User: The target is 4,5-dioxygenase.

Target sequence: MQRIKGYHAHVYFDASTIDQARVLCEEASRLFPLKMGRVHERPVGPHPDWSCQLSFDPQYIGVVLPWLALYRKGLVIFLHPNTGDELADHTDHAIWMGAMRPLDLSVF

Starting nanobody, numbered sequentially along its chain: QLQLVETGGGLVKPGGSLRLSCVVSGFTFSELFLAWVRQAPGKELEWVSSIFVLLDVTYYEDSVKGRFTISTDNAKNTLYLQMSSLKPEDTAVYYCARGKKATLGDIGAFDHWGQGTQVTVSS

Predicted complex (target, then binder):
């Protein structure tokens, strides 16, 4: 059984939705004990869209996940655990809200 | 001016029930992370139960599960703790507290506290 060490939630956006995404991530950071990363205005890593990463400990999944589901208001969110197996975390373990987006898996 | 005011404490026999209330002002109530914390005589603070009001998500310390119920009345900005099957070891001052974030069981994360209400469970 793999151990989950944490979660990442990637909020996806573009130039027309960046303000909405910034507000969502800042509000999540205010409400929950999580780390808000940079608001990327270009694709980085495996992500096909602009994005902002939220990082949090496993014990908070039960409040962060439903909050994001209810308040993302159309933004696509890619959520995954951190188990030490990066490829599986971005494939078999992935949770998508709103739509699936094609990841660049060659970075793993 | 953020205020939390507890009421409802008292003396009750073992096996009895009490309901504690905490009226909250100065916050947007629906966005709050609220908790009950207690301190028995000569003991350290002990987290009892928490609620993330927006989602109605509740948490309980193991020793009170099944006996205590945390709830809110959002229209009255009021937090409740319904205590039943009370035991002498539940004797304590009960505080309501607000956390800046939805932290679980971390006493140091609570930044606003009420004055407390005494609960005494005794024959």
């Amino acid at each position: 059984m793999q151990r989950i060490k944490g979660y990442h939630a990637h909020v996806y956006f573009d130039a027309s939705t960046i303000d909405q995404a910034r507000v969502l991530c800042e509000e999540a950071s205010r409400l929950f004990p999580l780390k808000m990363g940079r608001v990327h205005e270009r694709p980085v890593g495996p992500h096909p869209d602009w994005s902002c990463q939220l990082s949090f400990d496993p014990q908070y999944i039960g409040v962060v996940l439903p909050w994001l589901a209810l308040y993302r208001k159309g933004l696509v969110i890619f959520l995954h655990p951190n188990t030490g197996d990066e490829l599986a975390d971005h494939t078999d373990h992935a949770i998508w809200m709103g739509a699936m987006r094609p990841l660049d898996l060659s970075v793993f | 001016q953020l205020q939390l005011v507890e009421t409802g404490g008292g003396l009750v026999k073992p096996g009895g029930s009490l309901r504690l209330s905490c009226v909250v002002s100065g916050f947007t109530f629906s966005e709050l992370f609220l908790a009950w914390v207690r301190q028995a005589p000569g003991k350290e603070l002990e987290w009892v139960s928490s609620i993330f009001v927006l989602l109605d998500v509740t948490y309980y310390e193991d020793s009170v599960k099944g006996r205590f119920t945390i709830s809110t009345d959002n229209a009255k900005n009021t937090l409740y703790l319904q205590m039943s099957s009370l035991k002498p070891e539940d004797t304590a001052v009960y505080y309501c507290a607000r956390g800046k974030k939805a932290t679980l069981g971390d006493i140091g994360a609570f930044d606003h506290w009420g004055q407390g209400t005494q609960v005494t469970v005794s024959s």

All structures and binding outcomes here are computed rather than measured.

How does binding shift, if at all, with Lys101Asp in the binder?

Expert: It is predicted to shift downward. Lys101, in CDR3, hydrogen-bonds to the backbone of target Ser29 and lies against Leu31, Phe32 and Pro33. Aspartate only grazes this patch, probably because it is too short and cannot donate that bond. Binder Phe33 picks up a contact with target Leu31, but the starting design remains the baseline.

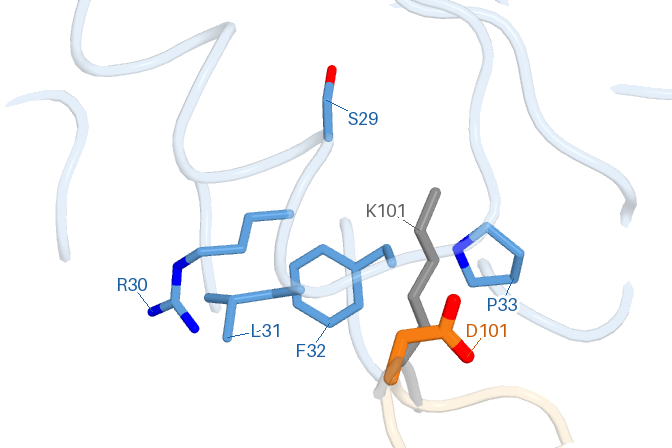
Lys101Asp beside target Ser29 to Pro33, with the old side chain gray, the new one orange and target residues blue. Only one of the repeated predictions is pictured each time, with dashes for its possible hydrogen bonds; only those that persist from model to model count as bonds in the text.

User: Would Thr103Phe bind any differently from the baseline?

Expert: No, essentially no differently in the prediction. Either side chain at this CDR3 position rests on target Pro33, so the ring finds no new partner, while binder Ala102 loses its contact with target Phe32. Threonine stays.

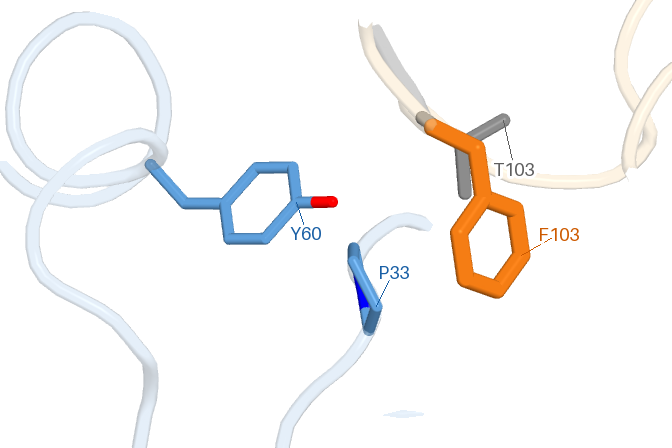
Thr103Phe with target Pro33 and Tyr60.

User: Which binds more tightly, the Val57Ile variant or the baseline?

Expert: The variant, as modelled. Val57 in CDR2 touches target Val63, and isoleucine keeps that contact while reaching Pro66. Its extra carbon seems to cover more of this nonpolar helical surface. Val57Ile joins the baseline.

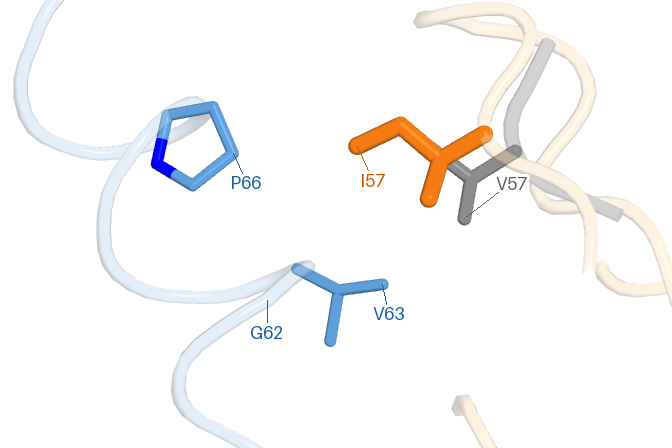
Val57Ile with target Gly62, Val63 and Pro66.

User: Is Phe52Leu + Lys101Arg affinity-enhancing, affinity-reducing or affinity-neutral?

Expert: It is predicted to be strongly affinity-reducing. In the baseline, CDR2's Phe52 sits against target Phe32 and Val63, while binder Lys101 bonds to the backbone of target Ser29. The variant cannot be placed reliably, so its contacts are unknown. Losing the ring or enlarging the charged tip could each hurt, and this step cannot separate them.

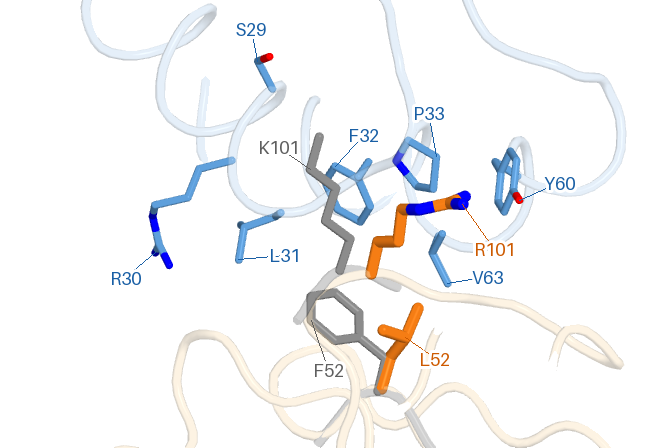
Phe52Leu + Lys101Arg laid onto the earlier design's pose, with target Ser29 to Pro33, Tyr60 and Val63.

User: Does binding shift with Leu55Val?

Expert: Predicted binding shifts sharply downward. Leu55 in CDR2 nestles against target Pro66 and Trp67, whereas valine yields no dependable binding arrangement. Valine is also hydrophobic but shorter, which suggests that reach and shape matter here.

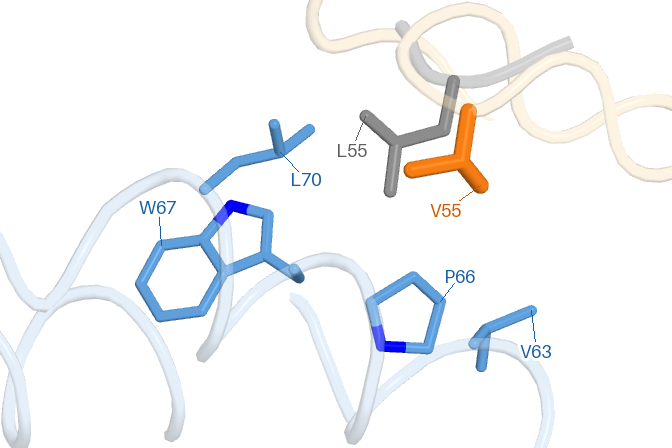
Leu55Val with target Val63, Pro66, Trp67 and Leu70.

User: Would Ile57Asn make the nanobody bind any differently?

Expert: Yes, it is expected to bind far more weakly. Ile57 covers target Val63 and Pro66, and with asparagine the binder's placement becomes uncertain. The side chains are similar in size, so the likely problem is a polar amide facing nonpolar groups that cannot hydrogen-bond to it.

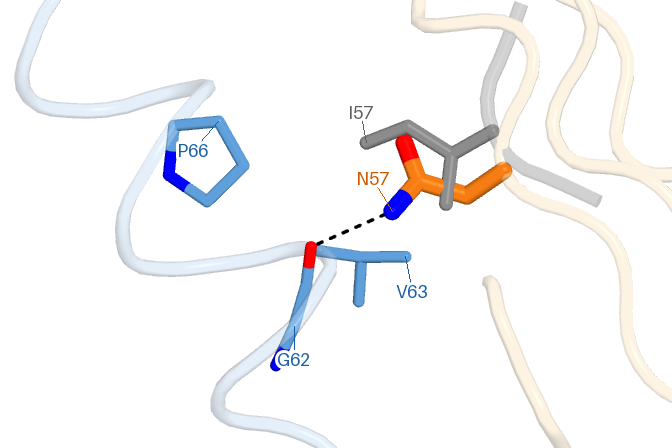
Ile57Asn with target Gly62, Val63 and Pro66.

User: Compare Ala102Val with the baseline: which binds more tightly?

Expert: The variant is predicted to. Ala102 in CDR3 forms a backbone-to-backbone hydrogen bond with target Leu31 and touches Phe32. Valine preserves both and adds target Val63, plausibly filling space that alanine leaves open. Although binder Ile57 loses target Pro66 and binder Tyr59 loses target Val63, Ala102Val is carried forward alongside Val57Ile.

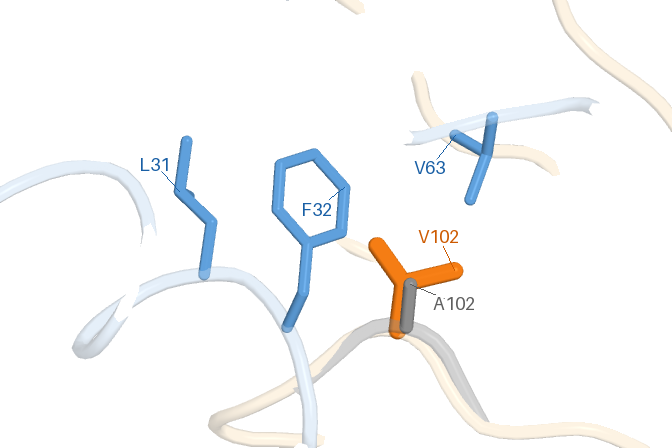
Ala102Val with target Leu31, Phe32 and Val63.

User: How would you categorise the effect of Lys101Trp on affinity?

Expert: Strongly affinity-reducing, by prediction. In the current baseline, Lys101 hydrogen-bonds to the backbone of target Ser29 and Phe32 and leans on Leu31. Tryptophan lies against target Phe32 and Pro33 without those bonds, and binder Phe52 loses target Trp67. A salt bridge appears between binder Glu31 and target Arg30, but apparently cannot make up for the losses.

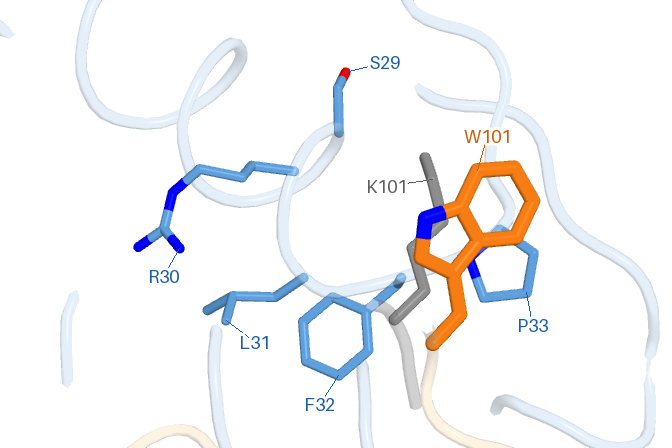
Lys101Trp with target Ser29 to Pro33.

User: Which way, if any, does Thr103Pro shift binding?

Expert: Downward, as computed. Thr103 now only brushes target Pro33 and Tyr60, and proline makes no lasting contact. Elsewhere, binder Phe52 loses target Trp67 and binder Val102 loses target Val63, while binder Glu31, Tyr59 and Lys101 gain target Arg30, Val63 and Pro33, respectively. Since phenylalanine is tolerated here in an earlier step, proline's constraint on the loop backbone may be the cause.

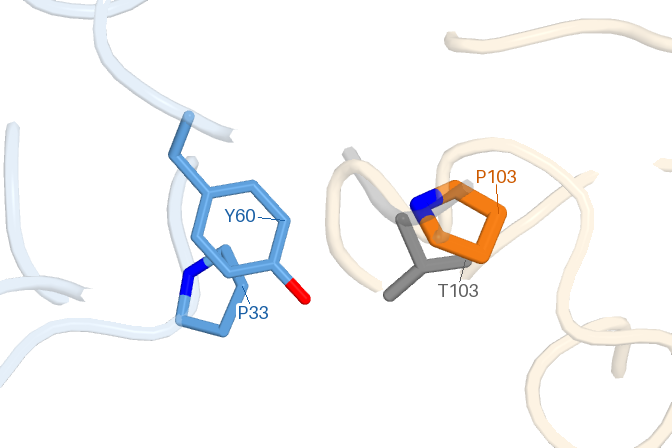
Thr103Pro with target Pro33 and Tyr60.

User: Would Leu104Met leave binding any different?

Expert: No, predicted binding is essentially unchanged. Both side chains at this CDR3 position lie against target Gln59 and Tyr60, a surface that seems to accept either nonpolar shape. The baseline keeps leucine.

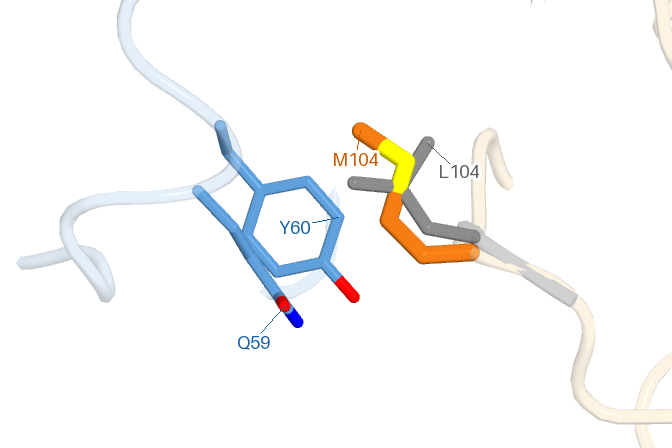
Leu104Met with target Gln59 and Tyr60.

User: Which holds the target more tightly, Leu55Gly + Leu104Arg or the baseline?

Expert: The baseline, by a wide predicted margin. Its Leu55 meets target Pro66 and Trp67, and its Leu104 meets target Gln59 and Tyr60. The variant removes one side chain and puts a charge in place of the other, and no trustworthy complex emerges. Lost hydrophobic packing is a reasonable explanation, but neither substitution can be singled out.

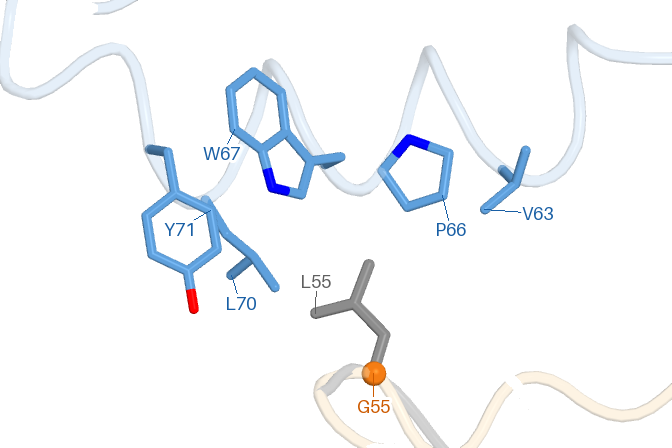
Leu55Gly laid onto the earlier design's pose, with target Val63, Pro66, Trp67, Leu70 and Tyr71.

User: Does Leu54Gly enhance affinity, reduce it or leave it alone?

Expert: It reduces predicted affinity. Leu54 in CDR2 rests against target Tyr71, and glycine has no side chain to maintain that contact. The loss of packing on the aromatic ring, perhaps with added loop flexibility, probably accounts for the decline.

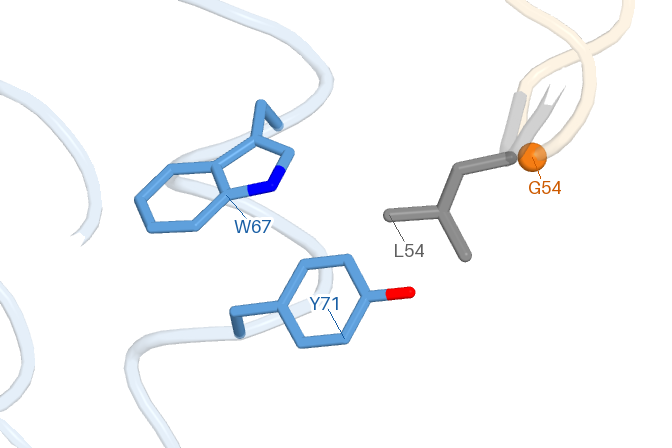
Leu54Gly with target Trp67 and Tyr71.

User: How does binding shift, if at all, with Phe52Trp + Leu54Gln?

Expert: It falls steeply in the prediction. Binder Phe52 fits among target Phe32, Val63 and Trp67, and binder Leu54 touches target Tyr71. The variant's position is too uncertain to assign contacts. Tryptophan may crowd its site, or glutamine may be too polar for its own, but their effects cannot be told apart.

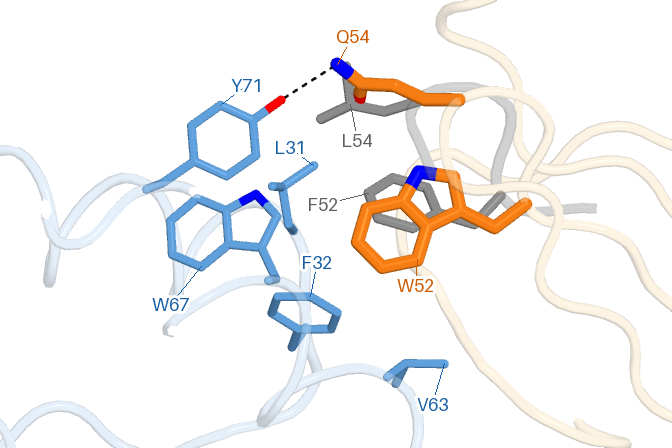
Phe52Trp + Leu54Gln with target Leu31, Phe32, Val63, Trp67 and Tyr71.

User: Would Lys101Phe bind differently from the baseline?

Expert: Yes, far more weakly, as modelled. Like tryptophan, phenylalanine settles against target Phe32 and Pro33 and gives up lysine's hydrogen bonds to the target backbone. Binder Glu31 again gains a salt bridge to target Arg30. Together with the aspartate result, this suggests that the site favors a hydrogen-bond donor on a long, flexible chain.

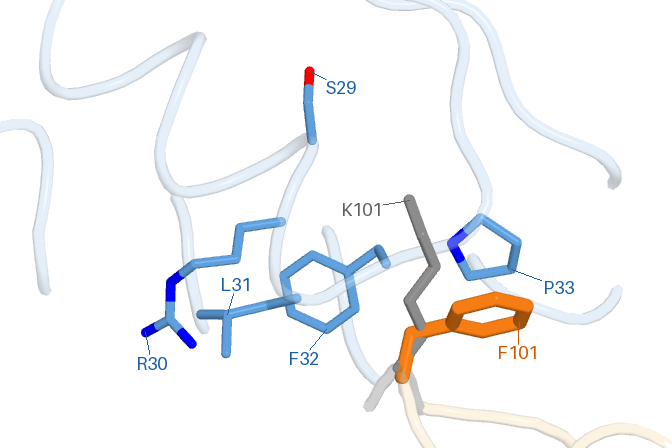
Lys101Phe with target Ser29 to Pro33.

User: Between Leu55Arg and the baseline, which binds more tightly?

Expert: The baseline is predicted to, by far. Its Leu55 sits on target Pro66 and Trp67, while arginine leaves the binder without a credible docking position. Arginine has ample length, but its charged tip probably suits this nonpolar patch poorly. Taken with valine, it points to a need for both fit and hydrophobicity.

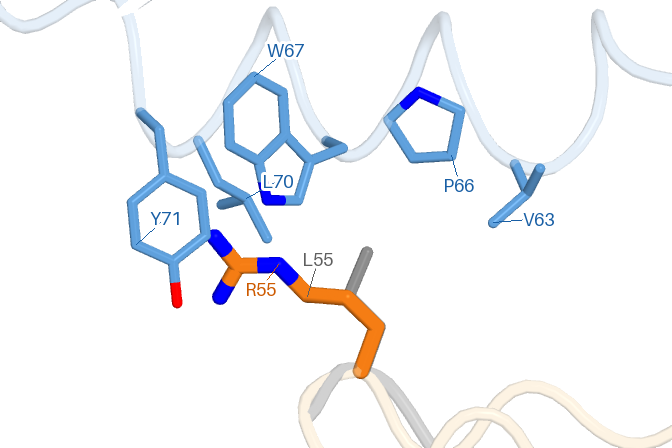
Leu55Arg laid onto the earlier design's pose, with target Val63, Pro66, Trp67, Leu70 and Tyr71.

User: How would you categorise the binder substitutions Leu32Ala + Gly99Ala?

Expert: As affinity-enhancing in the prediction. Neither position 32 in CDR1 nor position 99 in CDR3 touches the target consistently, before or after. Elsewhere, binder Leu104 gains a backbone hydrogen bond to target Tyr60, and binder Glu31 forms a salt bridge with target Arg30 while nearing the like-charged Glu27. Binder Phe52 loses target Trp67. The benefit may come indirectly from how the loops sit, though the contacts do not settle this and neither substitution can be credited alone. Both enter the baseline.

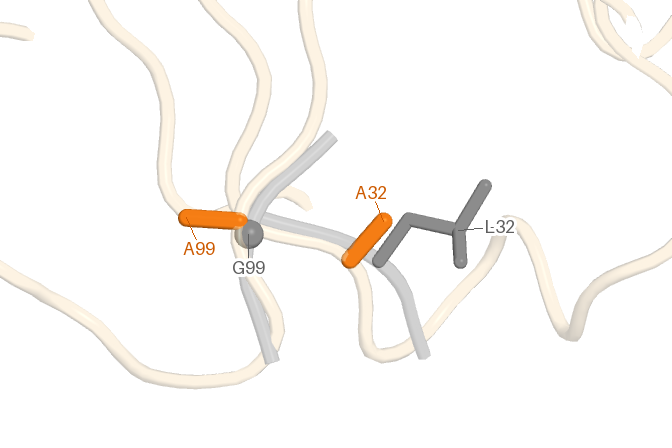
Leu32Ala + Gly99Ala, with no target residue close enough to be drawn.

User: Does Leu54Ile shift binding?

Expert: Computed binding shifts downward. Isoleucine keeps leucine's contact with target Tyr71 and adds target Leu31, but binder Leu104 loses its backbone hydrogen bond to target Tyr60. Branching nearer the backbone may nudge the binder enough to disturb that bond, so an added local contact need not help overall. Leucine stays.

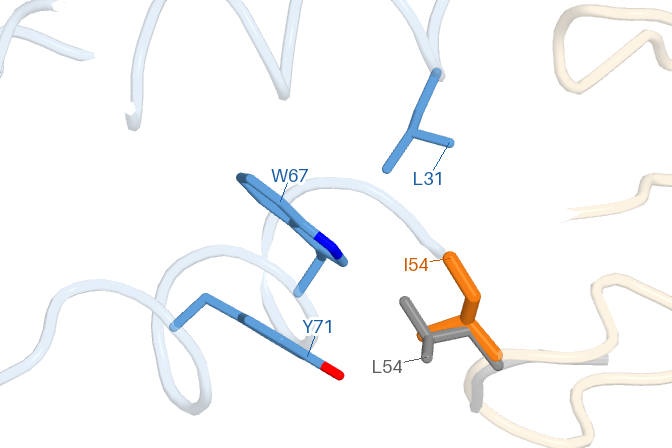
Leu54Ile with target Leu31, Trp67 and Tyr71.

User: Which design comes out best overall?

Expert: The one carrying Leu32Ala + Val57Ile + Gly99Ala + Ala102Val. It is predicted to bind far better than the starting nanobody, and its interface is modelled with confidence.

Final sequence: QLQLVETGGGLVKPGGSLRLSCVVSGFTFSEAFLAWVRQAPGKELEWVSSIFVLLDITYYEDSVKGRFTISTDNAKNTLYLQMSSLKPEDTAVYYCARAKKVTLGDIGAFDHWGQGTQVTVSS

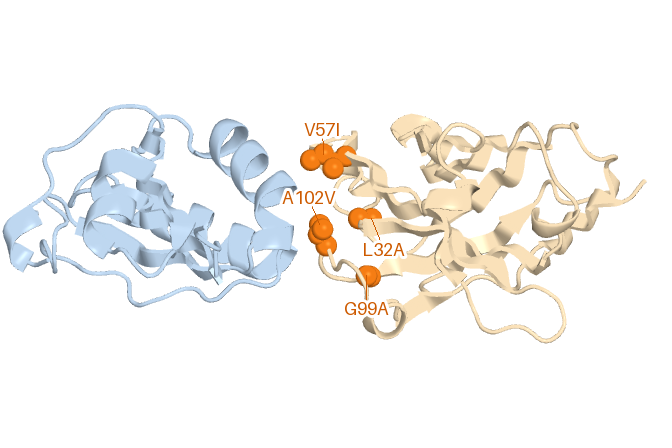
The whole final complex, with the target pale blue, the binder pale orange and side chains that differ from the start as orange spheres.

User: What does this target want from a binder?

Expert: The predictions favor closely fitted hydrophobic side chains over its helices, supported by hydrogen bonds involving the backbone. In the binder's CDR2, that means Phe52 against target Leu31, Phe32 and Val63, leucine at 54 against target Tyr71, and leucine at 55 against target Pro66 and Trp67. At 57, facing target Val63, isoleucine is preferred to valine. The case for Phe52 is less direct, since it changes only in paired substitutions.

In CDR3, they favor lysine at 101, bonding to the backbone of target Ser29, and valine at 102, which touches target Phe32 while its backbone bonds to target Leu31. Position 103 accepts threonine or phenylalanine, and 104 accepts leucine or methionine against target Gln59 and Tyr60. Alanines at binder positions 32 and 99 are favored as a pair. Binder Glu31 pairs with target Arg30, though that salt bridge also appears in variants predicted to bind more weakly.

The predictions disfavor asparagine at 57, valine or arginine at 55, glycine or isoleucine at 54, aspartate or aromatic rings at 101, and proline at 103. They reward modest nonpolar growth at 57 and 102, with the CDR2 leucines and Lys101 left in place.